Engineer: The target is endolysin: MAVVSEKTAGGRNVLAFLDMLAWSEGTSTIRGSDNGYNVVVGGGLFNGYADHPRLKVYLPRYKVYSTAAGRYQLLSRYWDAYRESLALKGGFTPANQDLVALQQIKERRALADIQAGRLADAVQKCSNIWASLPGAGYGQREHSLDDLAAHYLAAGGVLS
The starting binder is: MKIILKAEYKDGTVLEKEVDNPSENAELKFIEEASEYSSEPEKVYVTLVDDDGNILSEEKIYEN

Co-folded model of the target and the binder:
């Protein structure tokens, strides 16, 4: 479950969307994790939230290293950029991870769609950010809109 | 915020793309496109740019 308040998120639908994203990215399902907040790409865990873990994990398909970490799999370079642009205080805490994800949703102009319960529109707009969403087209595993909707509803979201 | 993705090839060719969604997925898609373009790129860079047009960082993300 996302840790930011319903007020900070912008409503119960937005909290449910964050929980759906965590499921879709496969982080909240990691047994023994802190609800996905301490997950490193590849399924490992990191300790403590003082900073982004910055652990490099090789992706053989692309011949690059990834630093994706946390509930929504954010790269360390984007953590550094968003931390500064949002003037976030503290570390790579669960709350700050939620705030960065919220900012990415806002930048995709999906927040109002989520608040209104237009899940399909919101997912389409966000597919460029999270590869596990349908329509991302990056050759990674994509979930169906029906599966996403089931998790969004189970997390307390409302469809319009 | 935006990113600029740039692939440099051994023959001096440059492939460049501006993307409005700063994400690992945009980076990985570009690397795949660059690898299919002609030959393996020699280097790929990402440049992060804020809403005011200021460069926040530039980083090499691939080297052959």
């Amino acid at each position: 479950m996302a840790v930011v308040s319903e007020k900070t998120a912008g409503g119960r639908n937005v909290l449910a969307f964050l929980d759906m994203l965590a499921w879709s990215e496969g982080t909240s399902t990691i047994r023994g994790s802190d609800n996905g907040y301490n997950v490193v790409v590849g399924g490992g865990l990191f300790n403590g939230y003082a900073d982004h873990p910055r652990l490099k994990v090789y992706l053989p398909r692309y011949k690059v290293y990834s630093t994706a970490a946390g509930r929504y799999q954010l790269l360390s370079r984007y953590w550094d950029a968003y931390r500064e642009s949002l003037a976030l205080k503290g570390g790579f805490t669960p709350a700050n991870q939620d705030l960065v994800a919220l900012q990415q949703i806002k930048e995709r102009r999906a927040l109002a769609d989520i608040q209104a319960g237009r899940l399909a529109d919101a997912v389409q707009k966000c597919s460029n950010i999270w590869a596990s969403l349908p329509g991302a087209g990056y050759g990674q595993r994509e979930h169906s809109l029906d599966d996403l909707a089931a998790h969004y509803l189970a997390a307390g979201g409302v469809l319009s | 915020m935006k990113i600029i993705l740039k692939a440099e090839y051994k023959d001096g060719t440059v492939l460049e793309k501006e993307v409005d969604n700063p994400s690992e997925n945009a980076e990985l898609k570009f690397i795949e496109e660059a690898s299919e373009y002609s030959s393996e790129p020699e280097k790929v860079y990402v440049t992060l740019v804020d809403d005011d047009g200021n460069i926040l960082s530039e980083e090499k993300i691939y080297e052959n």

Analyst: All structures and binding effects here are computed estimates, untested by experiment.

Engineer: The first round is S23Y. The binder's loop residue S23 hydrogen-bonds to the target's N128 backbone and rests against I129. Does the mutation improve binding, or is it a liability?

Analyst: It's predicted to be a major liability. Tyrosine touches both residues but loses the hydrogen bond, and neighboring contacts shift. The ring is probably too bulky here. The starting sequence remains the working design.

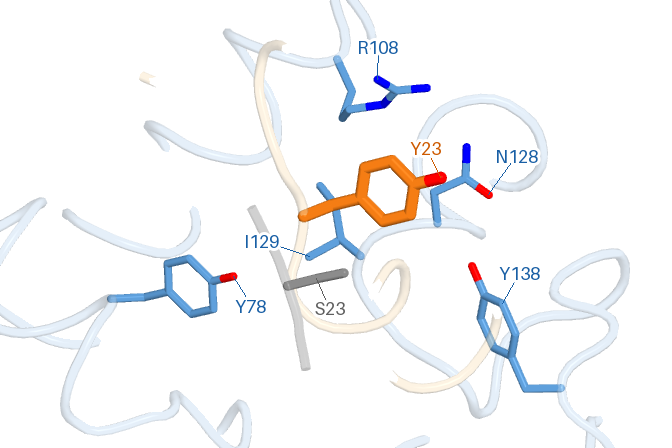
S23Y near target N128 and I129, with the old side chain gray, the new one orange and target residues blue. Each close-up shows one of several predicted models, with close polar atoms joined by dashes; some don't hold up in repeat predictions, and the text doesn't count them.

Engineer: I31, in the binder's helix, only grazes target Y62 and V64. After I31G, does the binder bind more or less avidly?

Analyst: Much less avidly, the model suggests. Glycine also makes only glancing contact, while binder E27 and L48 lose some packing. Removing the side chain may leave a cavity and loosen the helix.

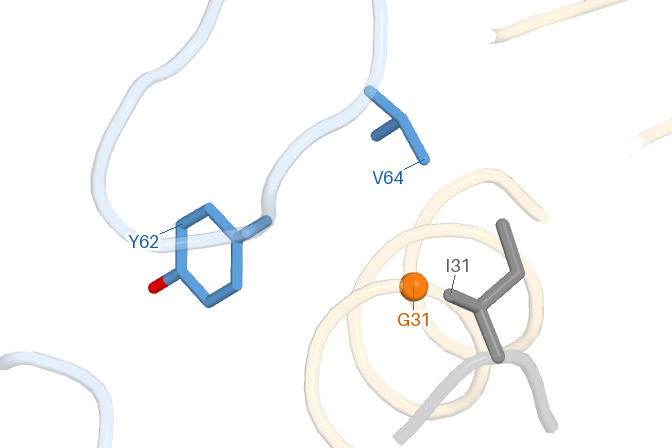
I31G with target Y62 and V64.

Engineer: I61, on the binder's last strand, brushes target V64 and R77. Does I61A push affinity up or down?

Analyst: Neither direction, as modeled. Alanine brushes the same residues, so this side chain seems to contribute little. We keep I61.

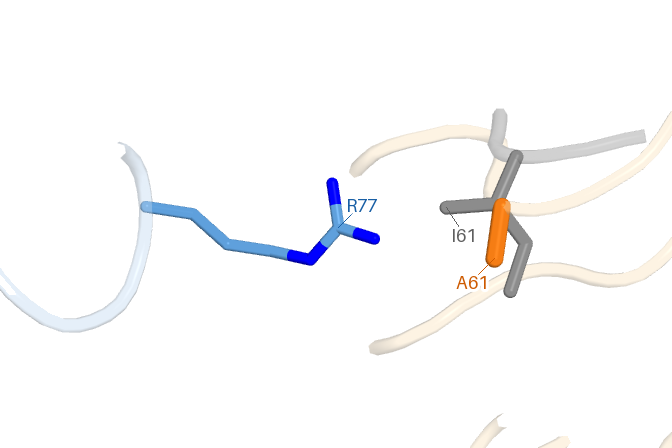
I61A with target R77.

Engineer: Back to the binder's S23, with its bond to the target's N128 backbone. What is the impact of S23T?

Analyst: Predicted binding strength decreases, though less than with tyrosine. Threonine preserves the bond and the I129 contact, so the contacts don't explain it. Perhaps even an extra methyl strains this loop.

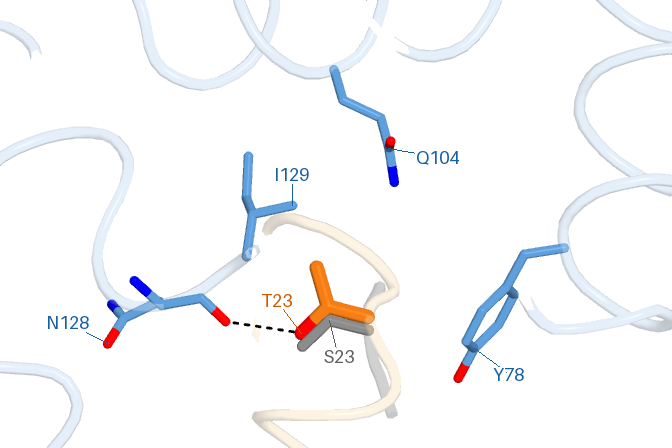
S23T with target N128 and I129.

Engineer: The binder's helical E27 forms a salt bridge with target R77, and both hydrogen-bonds to and packs against Y78. What's the verdict on E27W?

Analyst: Unfavorable: far weaker predicted binding. The complex has no reliable modeled arrangement, so I can't describe new contacts. Tryptophan cannot pair with arginine's charge, and its bulk may compound the loss.

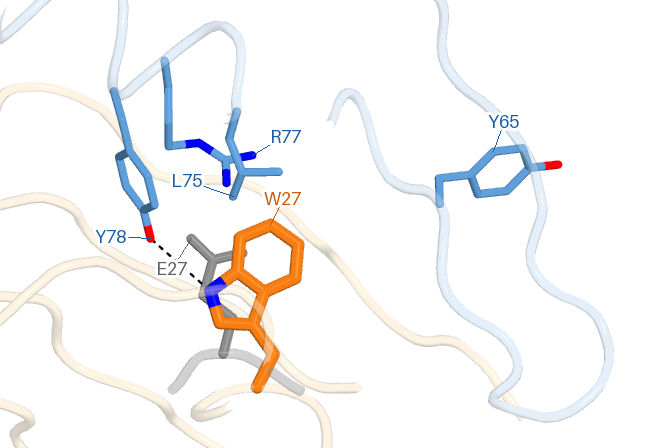
E27W with target R77 and Y78.

Engineer: E27I+E32K replaces two salt-bridging glutamates in the binder's helix, the partners of target R77 and R61. The consequence?

Analyst: Decline, and a steep one in the prediction. I27 merely skims target L75, R77 and Y78, and K32 skims Y138. Both bridges vanish, which is the likely cause, though I can't divide the blame.

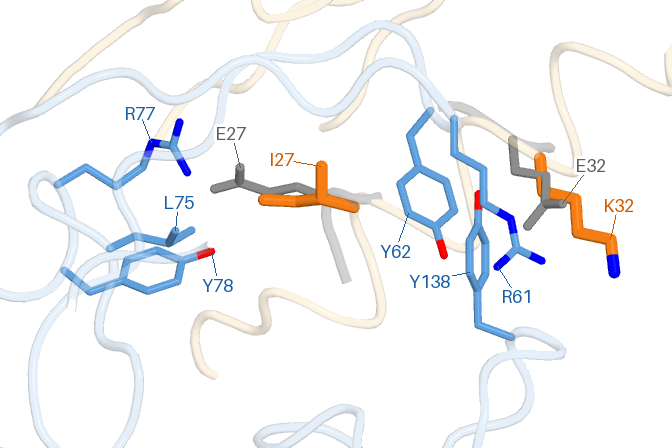
E27I+E32K with target R61, R77, Y78 and Y138.

Engineer: Next is N25Q+E40K. The binder's helical N25 bonds to the target's I129 backbone and touches A131 and Y138, while loop residue E40 pairs with target K63. Improvement or liability?

Analyst: Neither; it's predicted to be neutral. Q25 keeps the packing without the hydrogen bond, and K40 puts a like charge near K63. Both lost interactions may be dispensable, unless the mutations offset each other. Neither is kept.

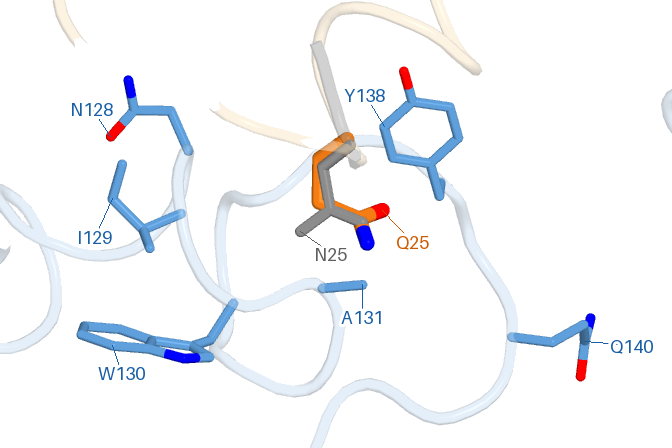
N25Q with target I129, A131 and Y138.

Engineer: E24, early in the binder's helix, hydrogen-bonds to target S66 and touches L75, while E27 holds R77 and Y78. Is binding more or less avid after E24W+E27Y?

Analyst: Far less avid, by prediction, and the binder's placement is too uncertain to read contacts from. Large aromatics probably can't stand in for these polar interactions, but E24W isn't tested alone.

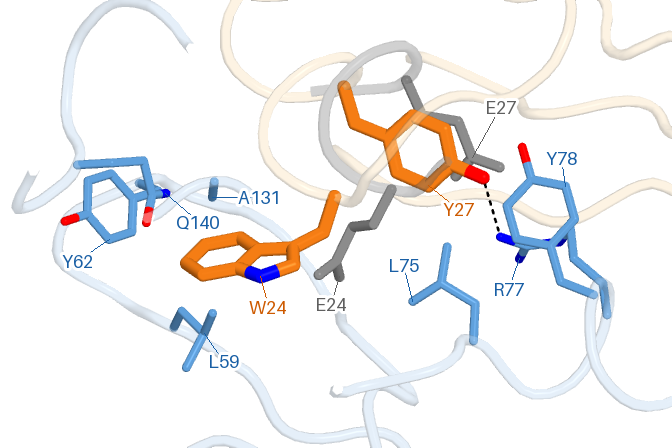
E24W+E27Y with target L75, R77 and Y78.

Engineer: The binder's loop residue N21 touches target R108 and N128 and bonds to the latter's backbone. Its strand residue V46 leans on R77. Which way does N21K+V46A move affinity?

Analyst: Sharply down, in the model. K21 loses the bond and hardly reaches R108, and A46 nearly loses R77. Lysine near arginine may be unwelcome, though the lost packing could matter too.

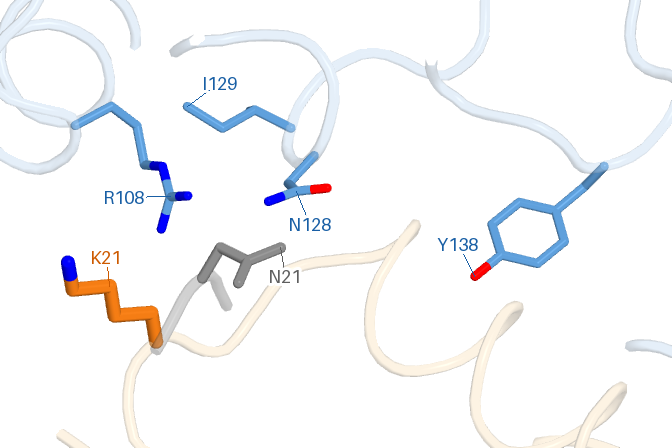
N21K with target R108 and N128.

Engineer: Now E27Q+Y62T. Binder E27 pairs with target R77, and the binder's own Y62, on its last strand, lies against target K63 and V64. What's the impact?

Analyst: Computed binding strength falls greatly. Q27 hydrogen-bonds to R77 and Y78 but has no charge for a salt bridge. T62 just brushes V64, and binder E40 loses K63. Lost charge and lost aromatic packing could both contribute.

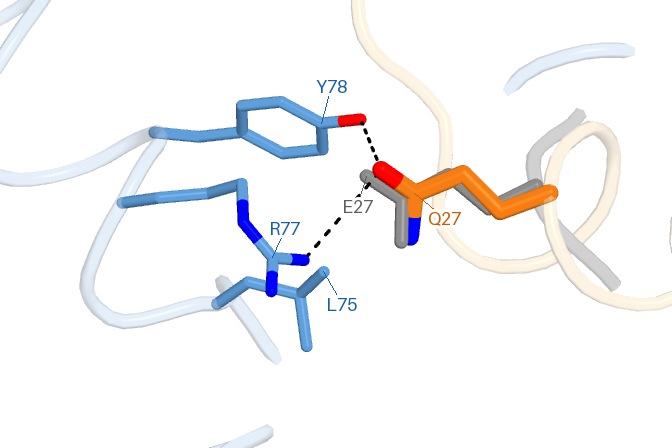
E27Q with target R77 and Y78.

Engineer: What's the verdict on E32L+L48M? Binder E32 bridges to target R61, and strand residue L48 sits against R77 and Y78.

Analyst: Unfavorable: weaker predicted binding. L32 packs against target Y62 instead, and M48 keeps leucine's partners. The missing salt bridge is a plausible cause, but so is methionine's flexibility.

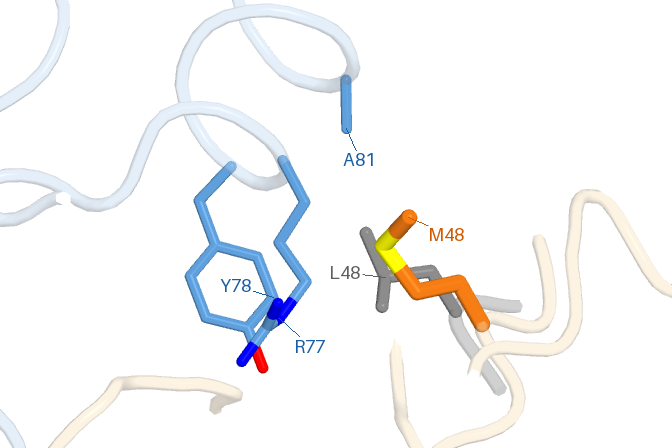
L48M with target R77 and Y78.

Engineer: In the binder's loop, P22 rests on target Y78 and Y82, next to S23 and its bond to N128. A verdict on P22L+S23L?

Analyst: Decline, predicted to be large. L22 retains both tyrosines, but L23 trades N128 and I129 for contact with R108. The loop probably suffers from losing serine's hydroxyl, proline's rigidity, or both. The working design is still the starting sequence.

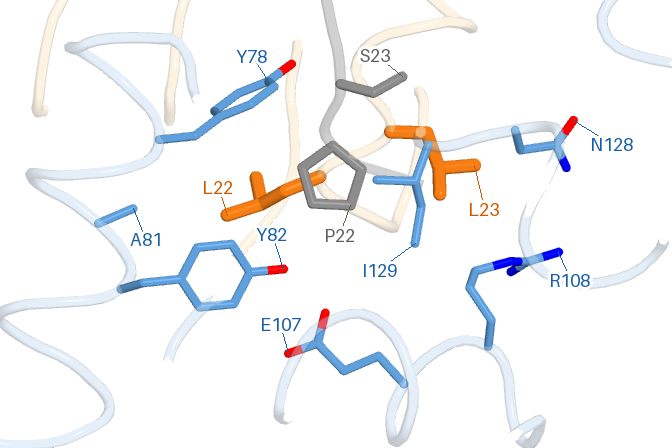
P22L+S23L with target Y78, Y82, R108 and N128.

Engineer: I31L revisits the binder's helix position that grazes target Y62 and V64. Does it help or hurt?

Analyst: It improves predicted binding. Leucine packs properly against V64, and the gain comes despite losing the bridge from binder E40 to target K63. Given glycine's result, a nonpolar side chain shaped to reach V64 seems useful. I31L enters the working design.

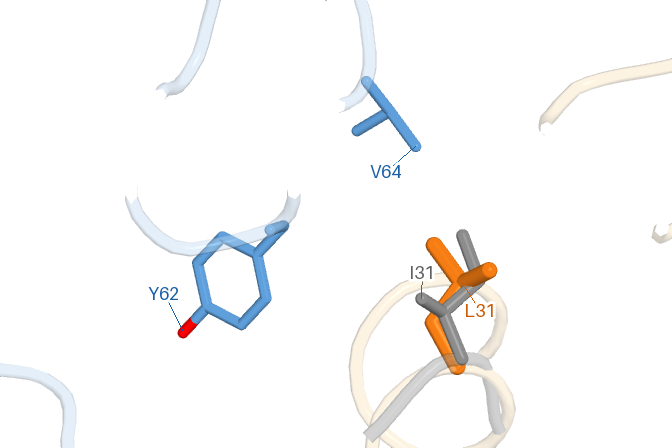
I31L with target Y62 and V64.

Engineer: In this working design, binder N25 bonds to the target's N128 backbone and touches A131, and E27 still holds R77 and Y78. More or less avid after N25G+E27Q?

Analyst: Much less avid, as computed. G25 scarcely meets target Y138 and Q140, and Q27 again offers hydrogen bonds without charge. Both rounds containing E27Q fare badly, which suggests the charge matters, although glycine may also weaken the helix.

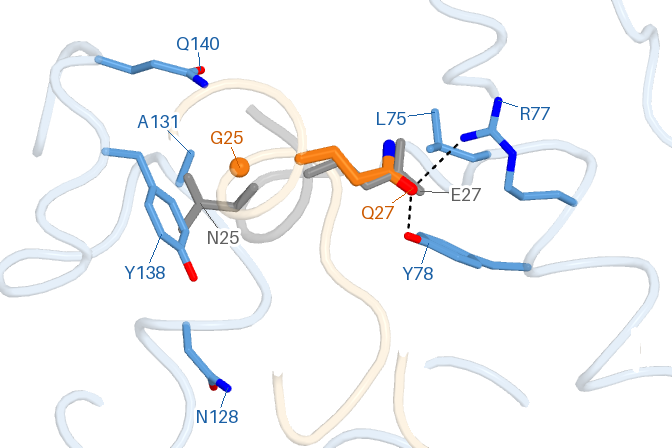
N25G+E27Q with target R77, Y78, Y138 and Q140.

Engineer: The binder's P22 now packs against target Y78 alone. Does P22R send affinity up or down?

Analyst: Far down, the prediction says. Yet R22 touches Y78 and Y82, hydrogen-bonds to Y82, bonds through its backbone to Q104, and forms a salt bridge with E107. Meanwhile, binder L31 and E59 lose their packing on V64 and R77. Proline may hold the loop in a shape worth more than those additions.

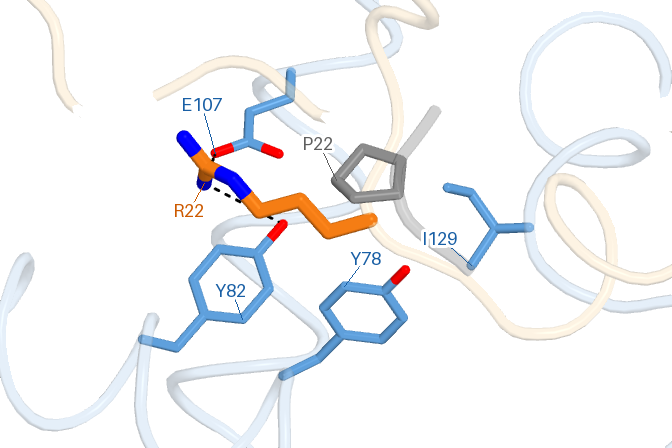
P22R with target Y78, Y82 and E107.

Engineer: N25W+E27A changes the binder's contacts with target N128 and A131, and with R77 and Y78. What happens to binding strength?

Analyst: It's expected to drop heavily. W25 spreads across target Y62, A131, Y138 and Q140, but A27 makes no lasting contact, and binder L31, V46 and L48 lose packing. Losing E27 could account for this, so tryptophan's own effect is unclear.

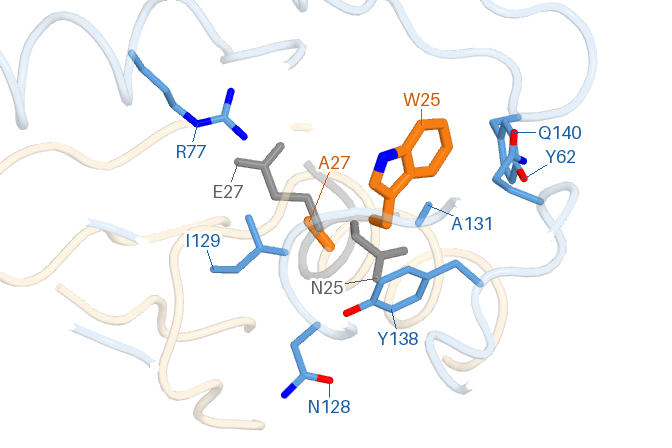
N25W+E27A with target R77, A131 and Y138.

Engineer: Binder N25 bonds to the target's N128 backbone and touches A131, while S35, farther along the helix, has no stable target contact. Your verdict on N25V+S35R?

Analyst: Favorable: stronger predicted binding. V25 nestles against target N128, W130, A131 and Y138, and R35 hydrogen-bonds to the target's Y62 backbone, although binder L31 loses its V64 packing and binder Y62 loses K63. Valine may suit this largely nonpolar patch, and arginine has the reach serine lacks, but neither can be credited separately. Both join the working design.

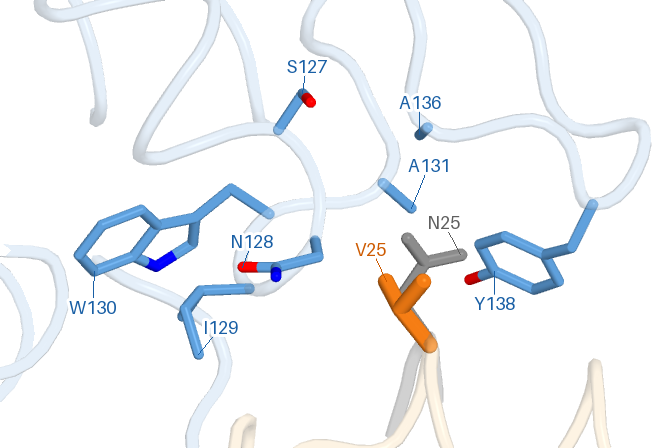
N25V with target N128, W130, A131 and Y138.

Engineer: Which design comes out best overall?

Analyst: The one carrying N25V+I31L+S35R, with a confidently modeled interface and far stronger predicted binding than the start: MKIILKAEYKDGTVLEKEVDNPSEVAELKFLEEAREYSSEPEKVYVTLVDDDGNILSEEKIYEN

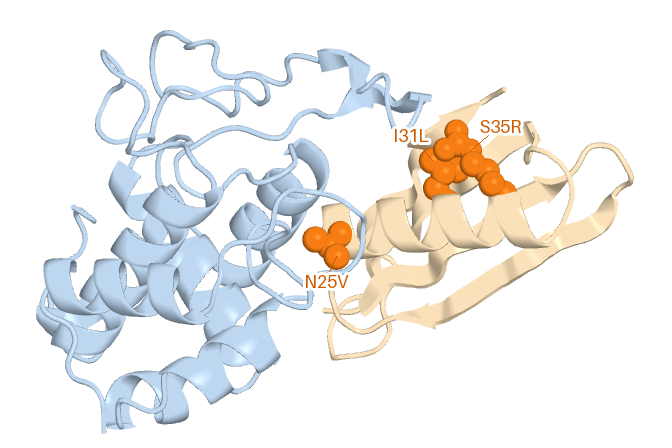
The final complex, with the target pale blue, the binder pale orange and the side chains that differ from the start as orange spheres.

Engineer: So what does this target want from a binder?

Analyst: The predictions favor glutamate at binder position 27, facing target R77 and Y78, supported by L48 and E59. Every variant replacing it fares far worse. They also favor the native loop: N21 and a small S23 bonding to the target's N128 backbone, with proline at 22 against Y78.

Along the helix, they favor leucine at 31 and, as a pair, compact nonpolar valine at 25 and long arginine at 35. E24 and E32 seem worth keeping, though both change only alongside other mutations. Position 61 tolerates alanine, and the bridge from E40 appears optional.

They argue against removing the charge at 27, enlarging 23, putting glycine at 31, or trading the loop's proline for extra contacts.